# Side-chain chemistry at a minibinder interface with RecO

A binder for this site must accommodate an exposed strand edge, nonpolar side chains and flexible charged residues, all close together. Each gives up water on binding, and each offers a different interaction in return. The target is the DNA repair protein RecO from Verrucomicrobiota, and the binder is an 85-residue minibinder.

Target sequence: MEQSPAILIRLTKLSDTSLIVHWFTEDAGLIKTVARGARRPGSAFAGKLDLFFSAEVIWSPAKRGELHTLKEVAVTGWRTGLRKAYASTLLAGYCCRLLEQAVEPGHPEAALFDLLRRALDHIDGKGASERAMSHFERELARLFGVSNEYRAPDAALRDALGDLPAIRRELVERLSSSEDFGSSGATSGVNDV

Starting binder sequence: MIKKITILIGPVIVGGIISNKLSKSELDAIKEELRDEEGLSDDVEAELLPPEDYPDYPDGNVVLVTFSDDGDFDESQLSDVEVIN

This is the structural model for those sequences.
Amino acid sequence: MEQSPAILIRLTKLSDTSLIVHWFTEDAGLIKTVARGARRPGSAFAGKLDLFFSAEVIWSPAKRGELHTLKEVAVTGWRTGLRKAYASTLLAGYCCRLLEQAVEPGHPEAALFDLLRRALDHIDGKGASERAMSHFERELARLFGVSNEYRAPDAALRDALGDLPAIRRELVERLSSSEDFGSSGATSGVNDV
Amino acid sequence: MIKKITILIGPVIVGGIISNKLSKSELDAIKEELRDEEGLSDDVEAELLPPEDYPDYPDGNVVLVTFSDDGDFDESQLSDVEVIN
């Protein structure tokens, strides 16, 4: 049995009864687990498996391969504020996908775990913005040793990682449109000016 | 002999995006589950099929599974996996 603080970053319906869950863990890096029976009524996992949850996670390592068996989840942070706006879930998802691209599976990266935790907490409390996206990219570039005062963070990250997640284009578009009207530019229903 | 089936995997959920695009990580996990829990051969392979070819499953991912079968495979063995045709 292994255990770590972790952030749930990806969910996939495996079947009518089970999920594949990707965790970014503090102590074991990026891992994937099968949560057997998680979709059954009365599951011990009910209410415990959703995107961007922080949790203490216990799993049984695979004997061969990389799909571990999820044993226990104790949620420590639900981040309910993050889910209230599409832009917030989109930015949080971008951060998770960018880190997923950046890490070697199974390799612990405690500084990257801390960065993601702080980014998700910020988005949860303050919402999404271009500044929040740029800050995350800049901090990630710094952790990879590729930050440069003469280069935008996304350009620096492309040097290290290659193509960034395609979702970034939509995210920039949404965050720029929202900010064109100042603080109230997120009001719904009406096209730009 | 080599057997091919198509299975339905649900959407991948990342940051409020429902995706018909399984990554290599999900495909590898699906192969491991099929091999270790559903009893398919060690040479099992999984390939995501184009979603435009499967309009009946707009919220899912259709996966082609290829494996060696010694003649005793029965779809009903796949208790936790939905086979489609």
């Amino acid at each position: 049995m292994e255990q770590s603080p972790a952030i749930l970053i990806r969910l996939t319906k495996l079947s009518d009864t089970s999920l594949i869950v990707h965790w970014f863990t503090e102590d074991a890096g990026l891992i994937k687990t099968v949560a057997r029976g998680a979709r059954r009524p009365g599951s011990a996992f009910a209410g415990k498996l959703d995107l961007f949850f922080s949790a203490e996670v216990i799993w049984s390592p695979a004997k061969r391969g990389e799909l571990h068996t999820l044993k226990e989840v104790a949620v420590t942070g639900w981040r309910t504020g993050l889910r209230k706006a599409y832009a917030s879930t989109l930015l949080a998802g971008y951060c998770c996908r960018l880190l997923e691209q950046a890490v070697e599976p199974g390799h612990p990266e405690a500084a990257l775990f801390d960065l993601l935790r702080r980014a998700l907490d910020h988005i949860d409390g303050k919402g999404a913005s271009e500044r929040a996206m740029s800050h995350f990219e800049r901090e990630l570039a710094r952790l990879f040793g590729v930050s440069n005062e003469y280069r935008a963070p996304d350009a620096a990250l492309r040097d290290a990682l290659g193509d960034l997640p395609a979702i970034r284009r939509e995210l920039v578009e949404r965050l720029s449109s929202s900010e064109d009207f100042g603080s109230s530019g997120a009001t719904s229903g009406v096209n730009d000016v | 002999m080599i057997k091919k089936i198509t299975i339905l995997i649900g959407p991948v959920i990342v940051g409020g995006i429902i995706s018909n695009k399984l990554s290599k990580s999900e495909l590898d996990a699906i192969k491991e589950e099929l091999r270790d829990e559903e009893g398919l051969s060690d040479d099992v392979e999984a390939e995501l099929l184009p979603p435009e070819d499967y309009p009946d499953y707009p919220d899912g991912n259709v996966v082609l599974v290829t494996f060696s079968d010694d003649g005793d495979f029965d779809e009903s063995q796949l208790s936790d996996v939905e086979v489609i045709n």

All structures and effects on binding described here come from computation, not experiment. Each step makes one substitution in the parent, the best binder so far.

## The helix face

The first step changes glutamate 26 to lysine. The glutamate, in the binder's first helix, forms a salt bridge with target Arg10 and rests against Thr12 and His22. If this substitution were made, binding would probably be severely compromised. No reliable pose emerges, plausibly because the positive lysine repels Arg10.

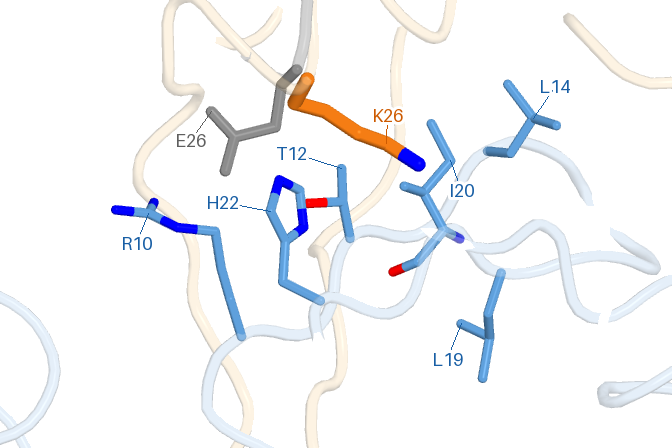
Glutamate 26 (gray) to lysine (orange), overlaid on the parent's pose, with target residues including Arg10, Thr12 and His22 in blue. These views use one predicted model apiece and draw its polar contacts as dashes; the text goes by what most predictions agree on, which may be fewer bonds.

The next step changes alanine 29 to glutamine, where the helix meets target Ile20 and Leu67. Were the binder to take on glutamine, the expected result would be a large loss of binding. The variant cannot be placed with confidence, suggesting too little room for the longer side chain.

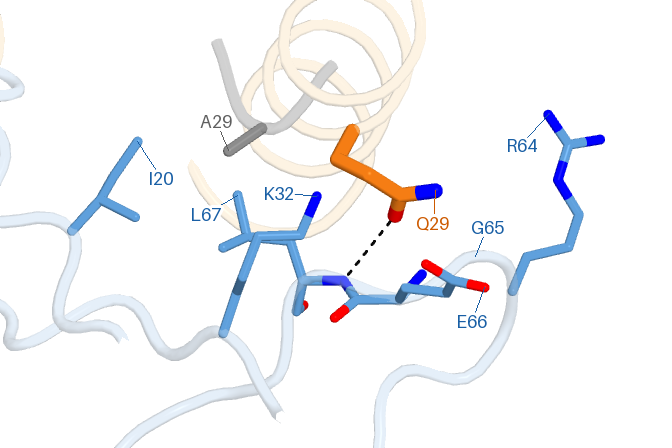
Alanine 29 to glutamine, near target Ile20, Lys32 and Leu67.

## The loops and their neighbors

Changing valine 81 to phenylalanine alters a loop residue without persistent target contacts. After this substitution, the predicted affinity is higher, and the variant becomes the parent. The ring lies against target Leu14 and Ser15, probably covering surface beyond valine's reach. Binder Ser25 and Glu26 also gain hydrogen bonds to target Lys32 and Thr12, respectively.

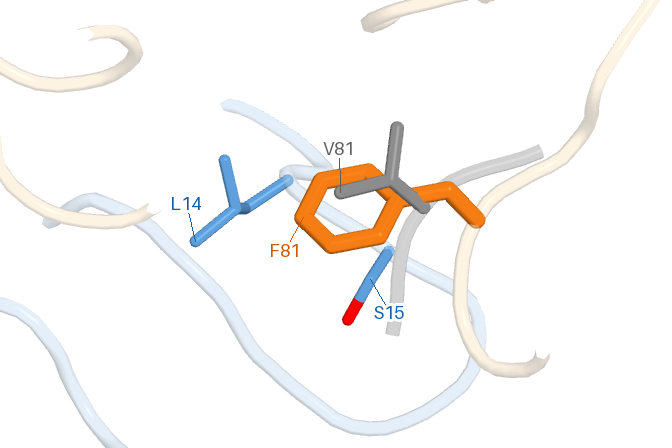
Valine 81 to phenylalanine, beside target Leu14 and Ser15.

In another loop, isoleucine 17 to leucine reshapes a side chain touching target Leu90 and Ile167. Following this substitution, the binder is expected to bind about as tightly as the parent, which is retained. Leucine meets target Tyr86 instead, apparently an even exchange of nonpolar contacts.

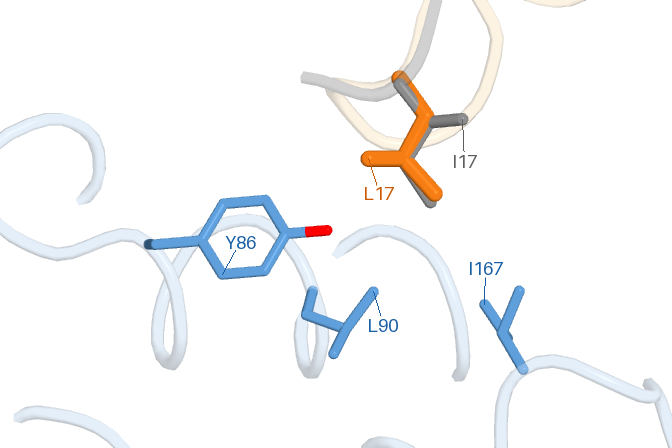
Isoleucine 17 to leucine, with target Tyr86, Leu90 and Ile167.

In the binder's first strand, isoleucine 9 to tryptophan replaces a residue resting on target Leu14. The modelled complex then shows greatly impaired binding. It has no dependable pose, perhaps because the bulky indole crowds the paired binder and target strands.

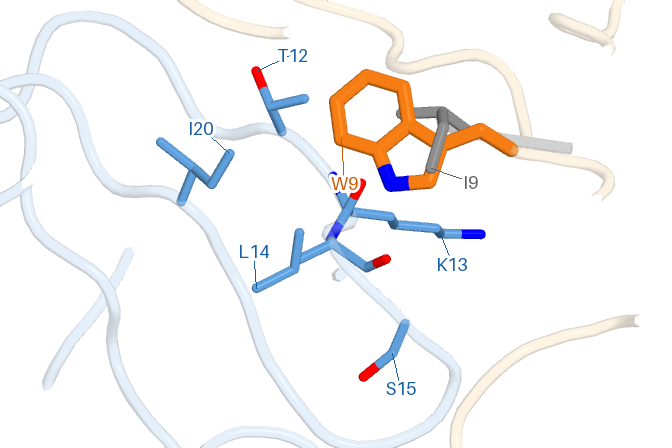
Isoleucine 9 to tryptophan, near target Lys13, Leu14 and Ile20.

Serine 23 to aspartate adds charge at a loop position with no regular target partner. This is predicted to make the binder bind much as before, so serine stays. Aspartate forms a salt bridge with target Arg10, but binder Ser25 loses a hydrogen bond to target Lys32, possibly cancelling the gain.

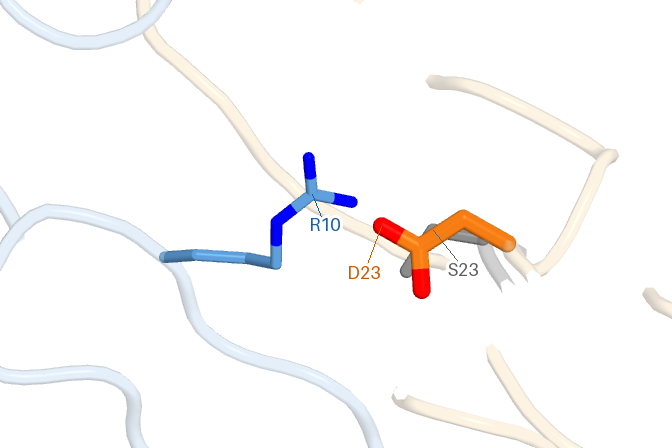
Serine 23 to aspartate, beside target Arg10.

The next step changes aspartate 80 to tyrosine. This loop aspartate hydrogen-bonds to target Thr17 and, backbone to backbone, to Asp16. If tyrosine were introduced, binding would be expected to suffer greatly. The pose becomes uncertain; the loop may need a compact polar residue here.

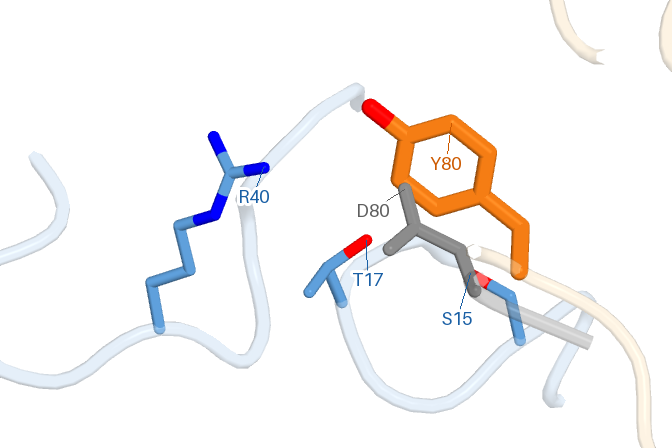
Aspartate 80 to tyrosine, with target Ser15, Thr17 and Arg40.

Back on the helix, alanine 29 to threonine alters a residue that now touches target Lys32 and Leu67. Were the binder to adopt it, the predicted result would be a large loss of binding. As with glutamine, no convincing pose is found, suggesting that even a small branched side chain is too big.

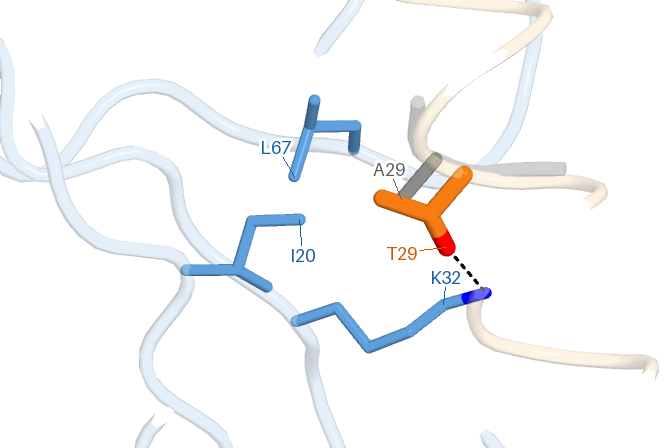
Alanine 29 to threonine, among target Ile20, Lys32 and Leu67.

Isoleucine 18 to glutamate replaces a loop residue with no lasting target contact. After this substitution, the computed affinity is much higher, and glutamate is carried forward. It too lacks a steady partner, and the small shifts around binder Ser25, Glu26 and Glu32 do not explain the gain.

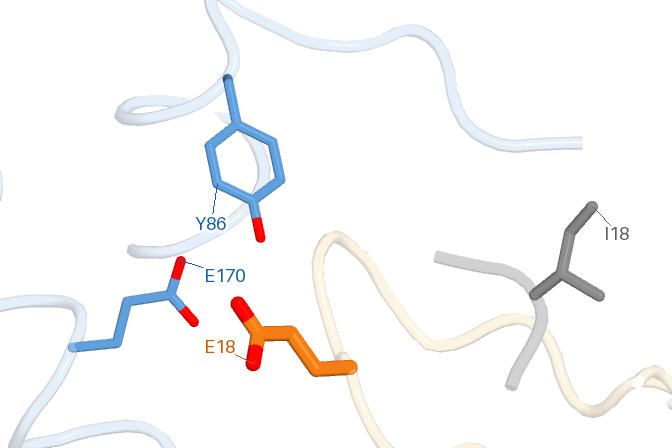
Isoleucine 18 to glutamate, with the parent overlaid on the new pose, near target Tyr86 and Glu170.

Phenylalanine 81 to leucine removes the ring lying against target Leu14 and Ser15. Following this substitution, the binder is predicted to hold the target about as tightly as the parent. Leucine still reaches Leu14, so aromaticity appears dispensable. The parent keeps phenylalanine.

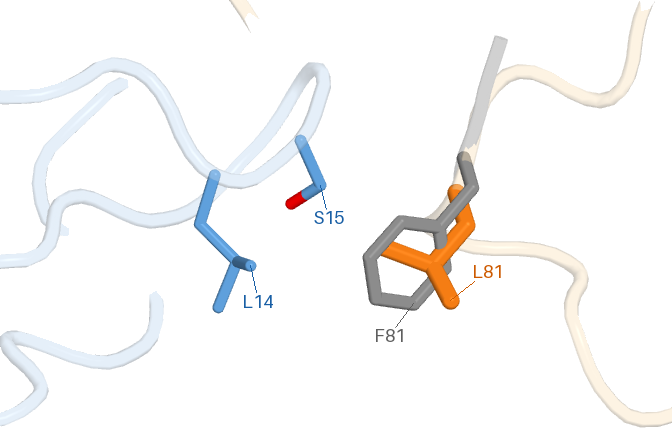
Phenylalanine 81 to leucine, beside target Leu14 and Ser15.

Phenylalanine 81 to methionine exchanges that same ring for a flexible chain. The modelled complex shows essentially unchanged binding, and the parent stands. Methionine also touches target Leu14, supporting the inference that nonpolar reach matters more than exact shape.

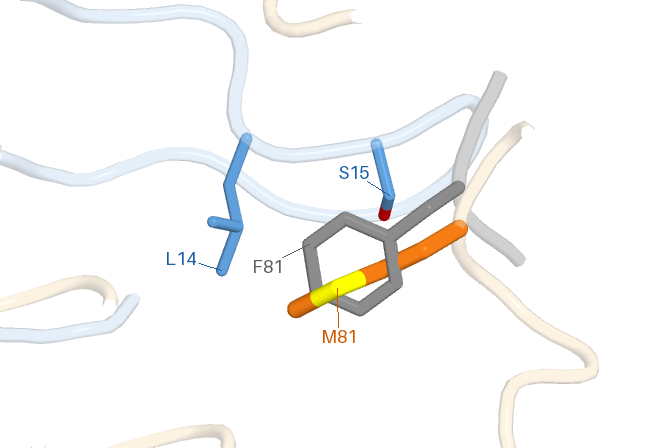
Phenylalanine 81 to methionine, beside target Leu14 and Ser15.

## The strand edge

Glycine 10 to tryptophan adds a side chain where the binder's backbone hydrogen-bonds to that of target Lys13. This is predicted to make it bind far worse. Tryptophan leans on Lys13, but binder Pro11 loses its backbone bond to that residue, binder Ile9 leaves target Leu14, and binder Ser25 loses its bond to target His22. The bulk probably distorts the strand pairing.

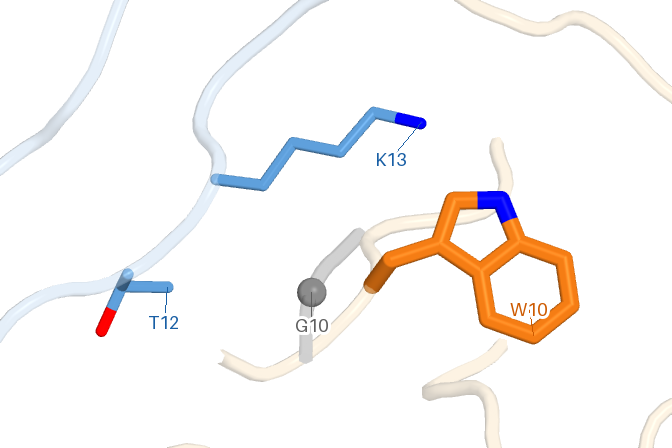
Glycine 10 to tryptophan, with target Thr12 and Lys13.

Just beyond the strand, valine 14 to glutamine replaces a nonpolar residue touching target Arg10 and Arg97. If this substitution were made, binding would be expected to improve, and the variant becomes the parent. Glutamine touches the same arginines, whose charged surroundings may better suit an amide, although no new hydrogen bond from it is seen.

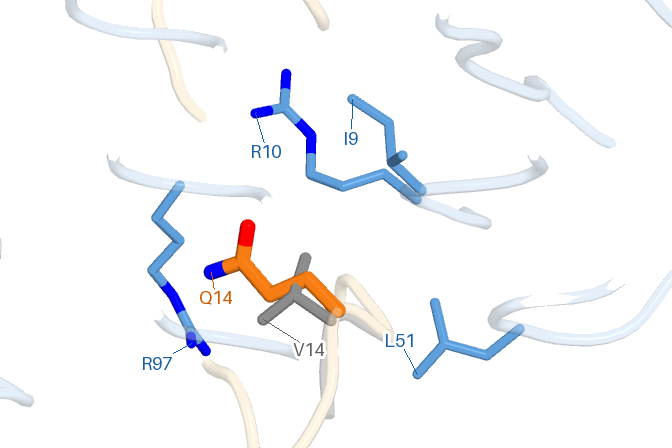
Valine 14 to glutamine, near target Arg10, Leu51 and Arg97.

## Charged positions along the helix

Glutamate 37 to leucine replaces a residue that lies against target Arg36 and forms a salt bridge with it. Were the binder to take on leucine, the computed result would be a large loss of binding. Leucine finds no steady partner, and contacts gained along the binder's strand apparently cannot replace the charge pair.

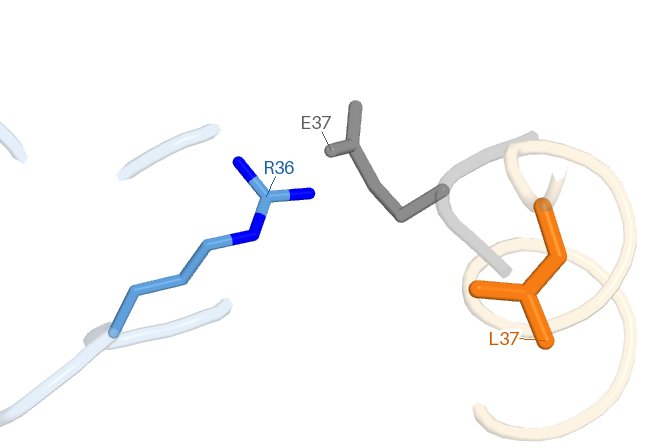
Glutamate 37 to leucine, beside target Arg36.

Arginine 35 to aspartate reverses the charge of a residue touching the likewise positive target Arg64. After this substitution, the predicted affinity is lower. Aspartate makes no consistent contact, and binder Asp42 loses its salt bridge to Arg64. These losses may outweigh any relief from repulsion.

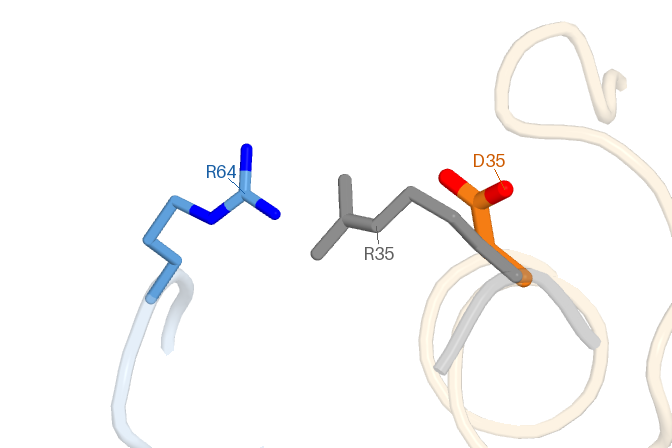
Arginine 35 to aspartate, beside target Arg64.

Glutamate 26 to asparagine shortens and neutralizes the residue that pairs with target Arg10 and touches Thr12 and His22. Following this substitution, the binder is expected to bind less tightly. Asparagine hydrogen-bonds to Arg10 and Thr12, probably an incomplete replacement for the salt bridge and packing. Together with the lysine result, this suggests a preference for negative charge.

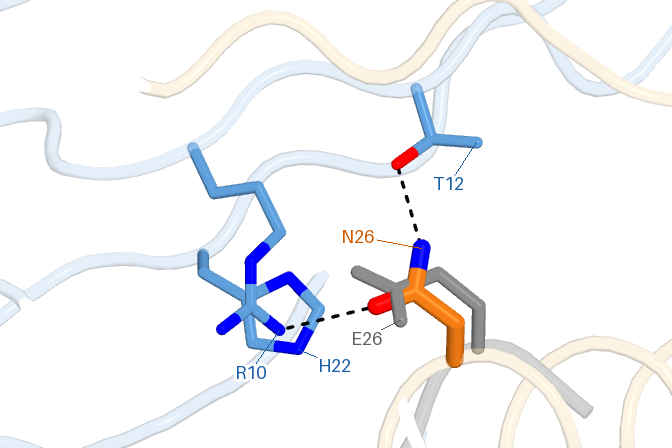
Glutamate 26 to asparagine, with target Arg10, Thr12 and His22.

Glutamate 33 to phenylalanine replaces a residue that touches target Leu14 and forms a salt bridge with Arg36. The modelled complex shows improved binding, and the substitution is kept. The ring contacts target Leu14 and Val34, while binder Pro11 regains a backbone bond to target Lys13. Nonpolar burial likely outweighs the lost bridge, especially as binder Glu37 still pairs with Arg36.

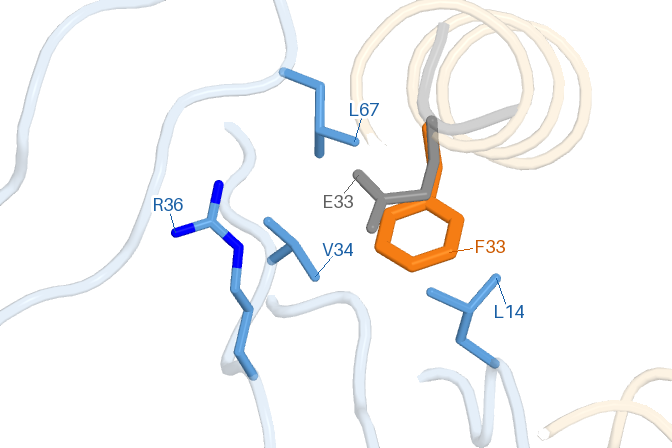
Glutamate 33 to phenylalanine, among target Leu14, Val34, Arg36 and Leu67.

## The whole interface

The best design in the series combines valine 81 to phenylalanine, isoleucine 18 to glutamate, valine 14 to glutamine and glutamate 33 to phenylalanine. Its interface is confidently modelled, and its predicted binding is far better than that of the starting binder.

Final binder sequence: MIKKITILIGPVIQGGIESNKLSKSELDAIKEFLRDEEGLSDDVEAELLPPEDYPDYPDGNVVLVTFSDDGDFDESQLSDFEVIN

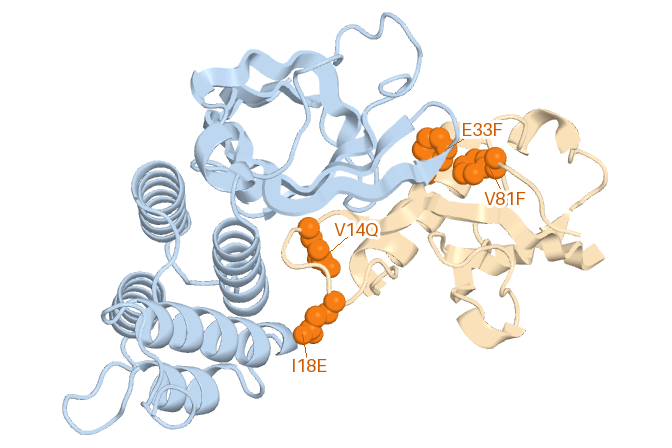
The final complex, with the target pale blue, the binder pale orange and side chains that differ from the start as orange spheres.

The predictions favor a binder strand whose backbone, at positions 10, 11 and 13, pairs with target Lys13 and Leu11. Alongside it, they favor a helix with glutamates at 26 and 37 facing target Arg10 and Arg36, and a small alanine at 29. Binder Ser25, Glu32, Asp36 and Asp42 add polar contacts, although no step tests them directly.

Around target Leu14, the models prefer nonpolar cover from the binder: isoleucine at 9, phenylalanine at 33, and phenylalanine, leucine or methionine at 81. The binder's loops do best with glutamine at 14, aspartate at 80 and glutamate at 18. That glutamate touches target Ala166 and Ile167 in the final model, but its benefit remains unexplained.

The predictions disfavor bulky aromatics at binder positions 9, 10 and 80, enlargement at 29, removal of the acids at 26 and 37, and aspartate in place of Arg35. A new contact or a better charge match needs to be weighed against what the rest of the interface loses.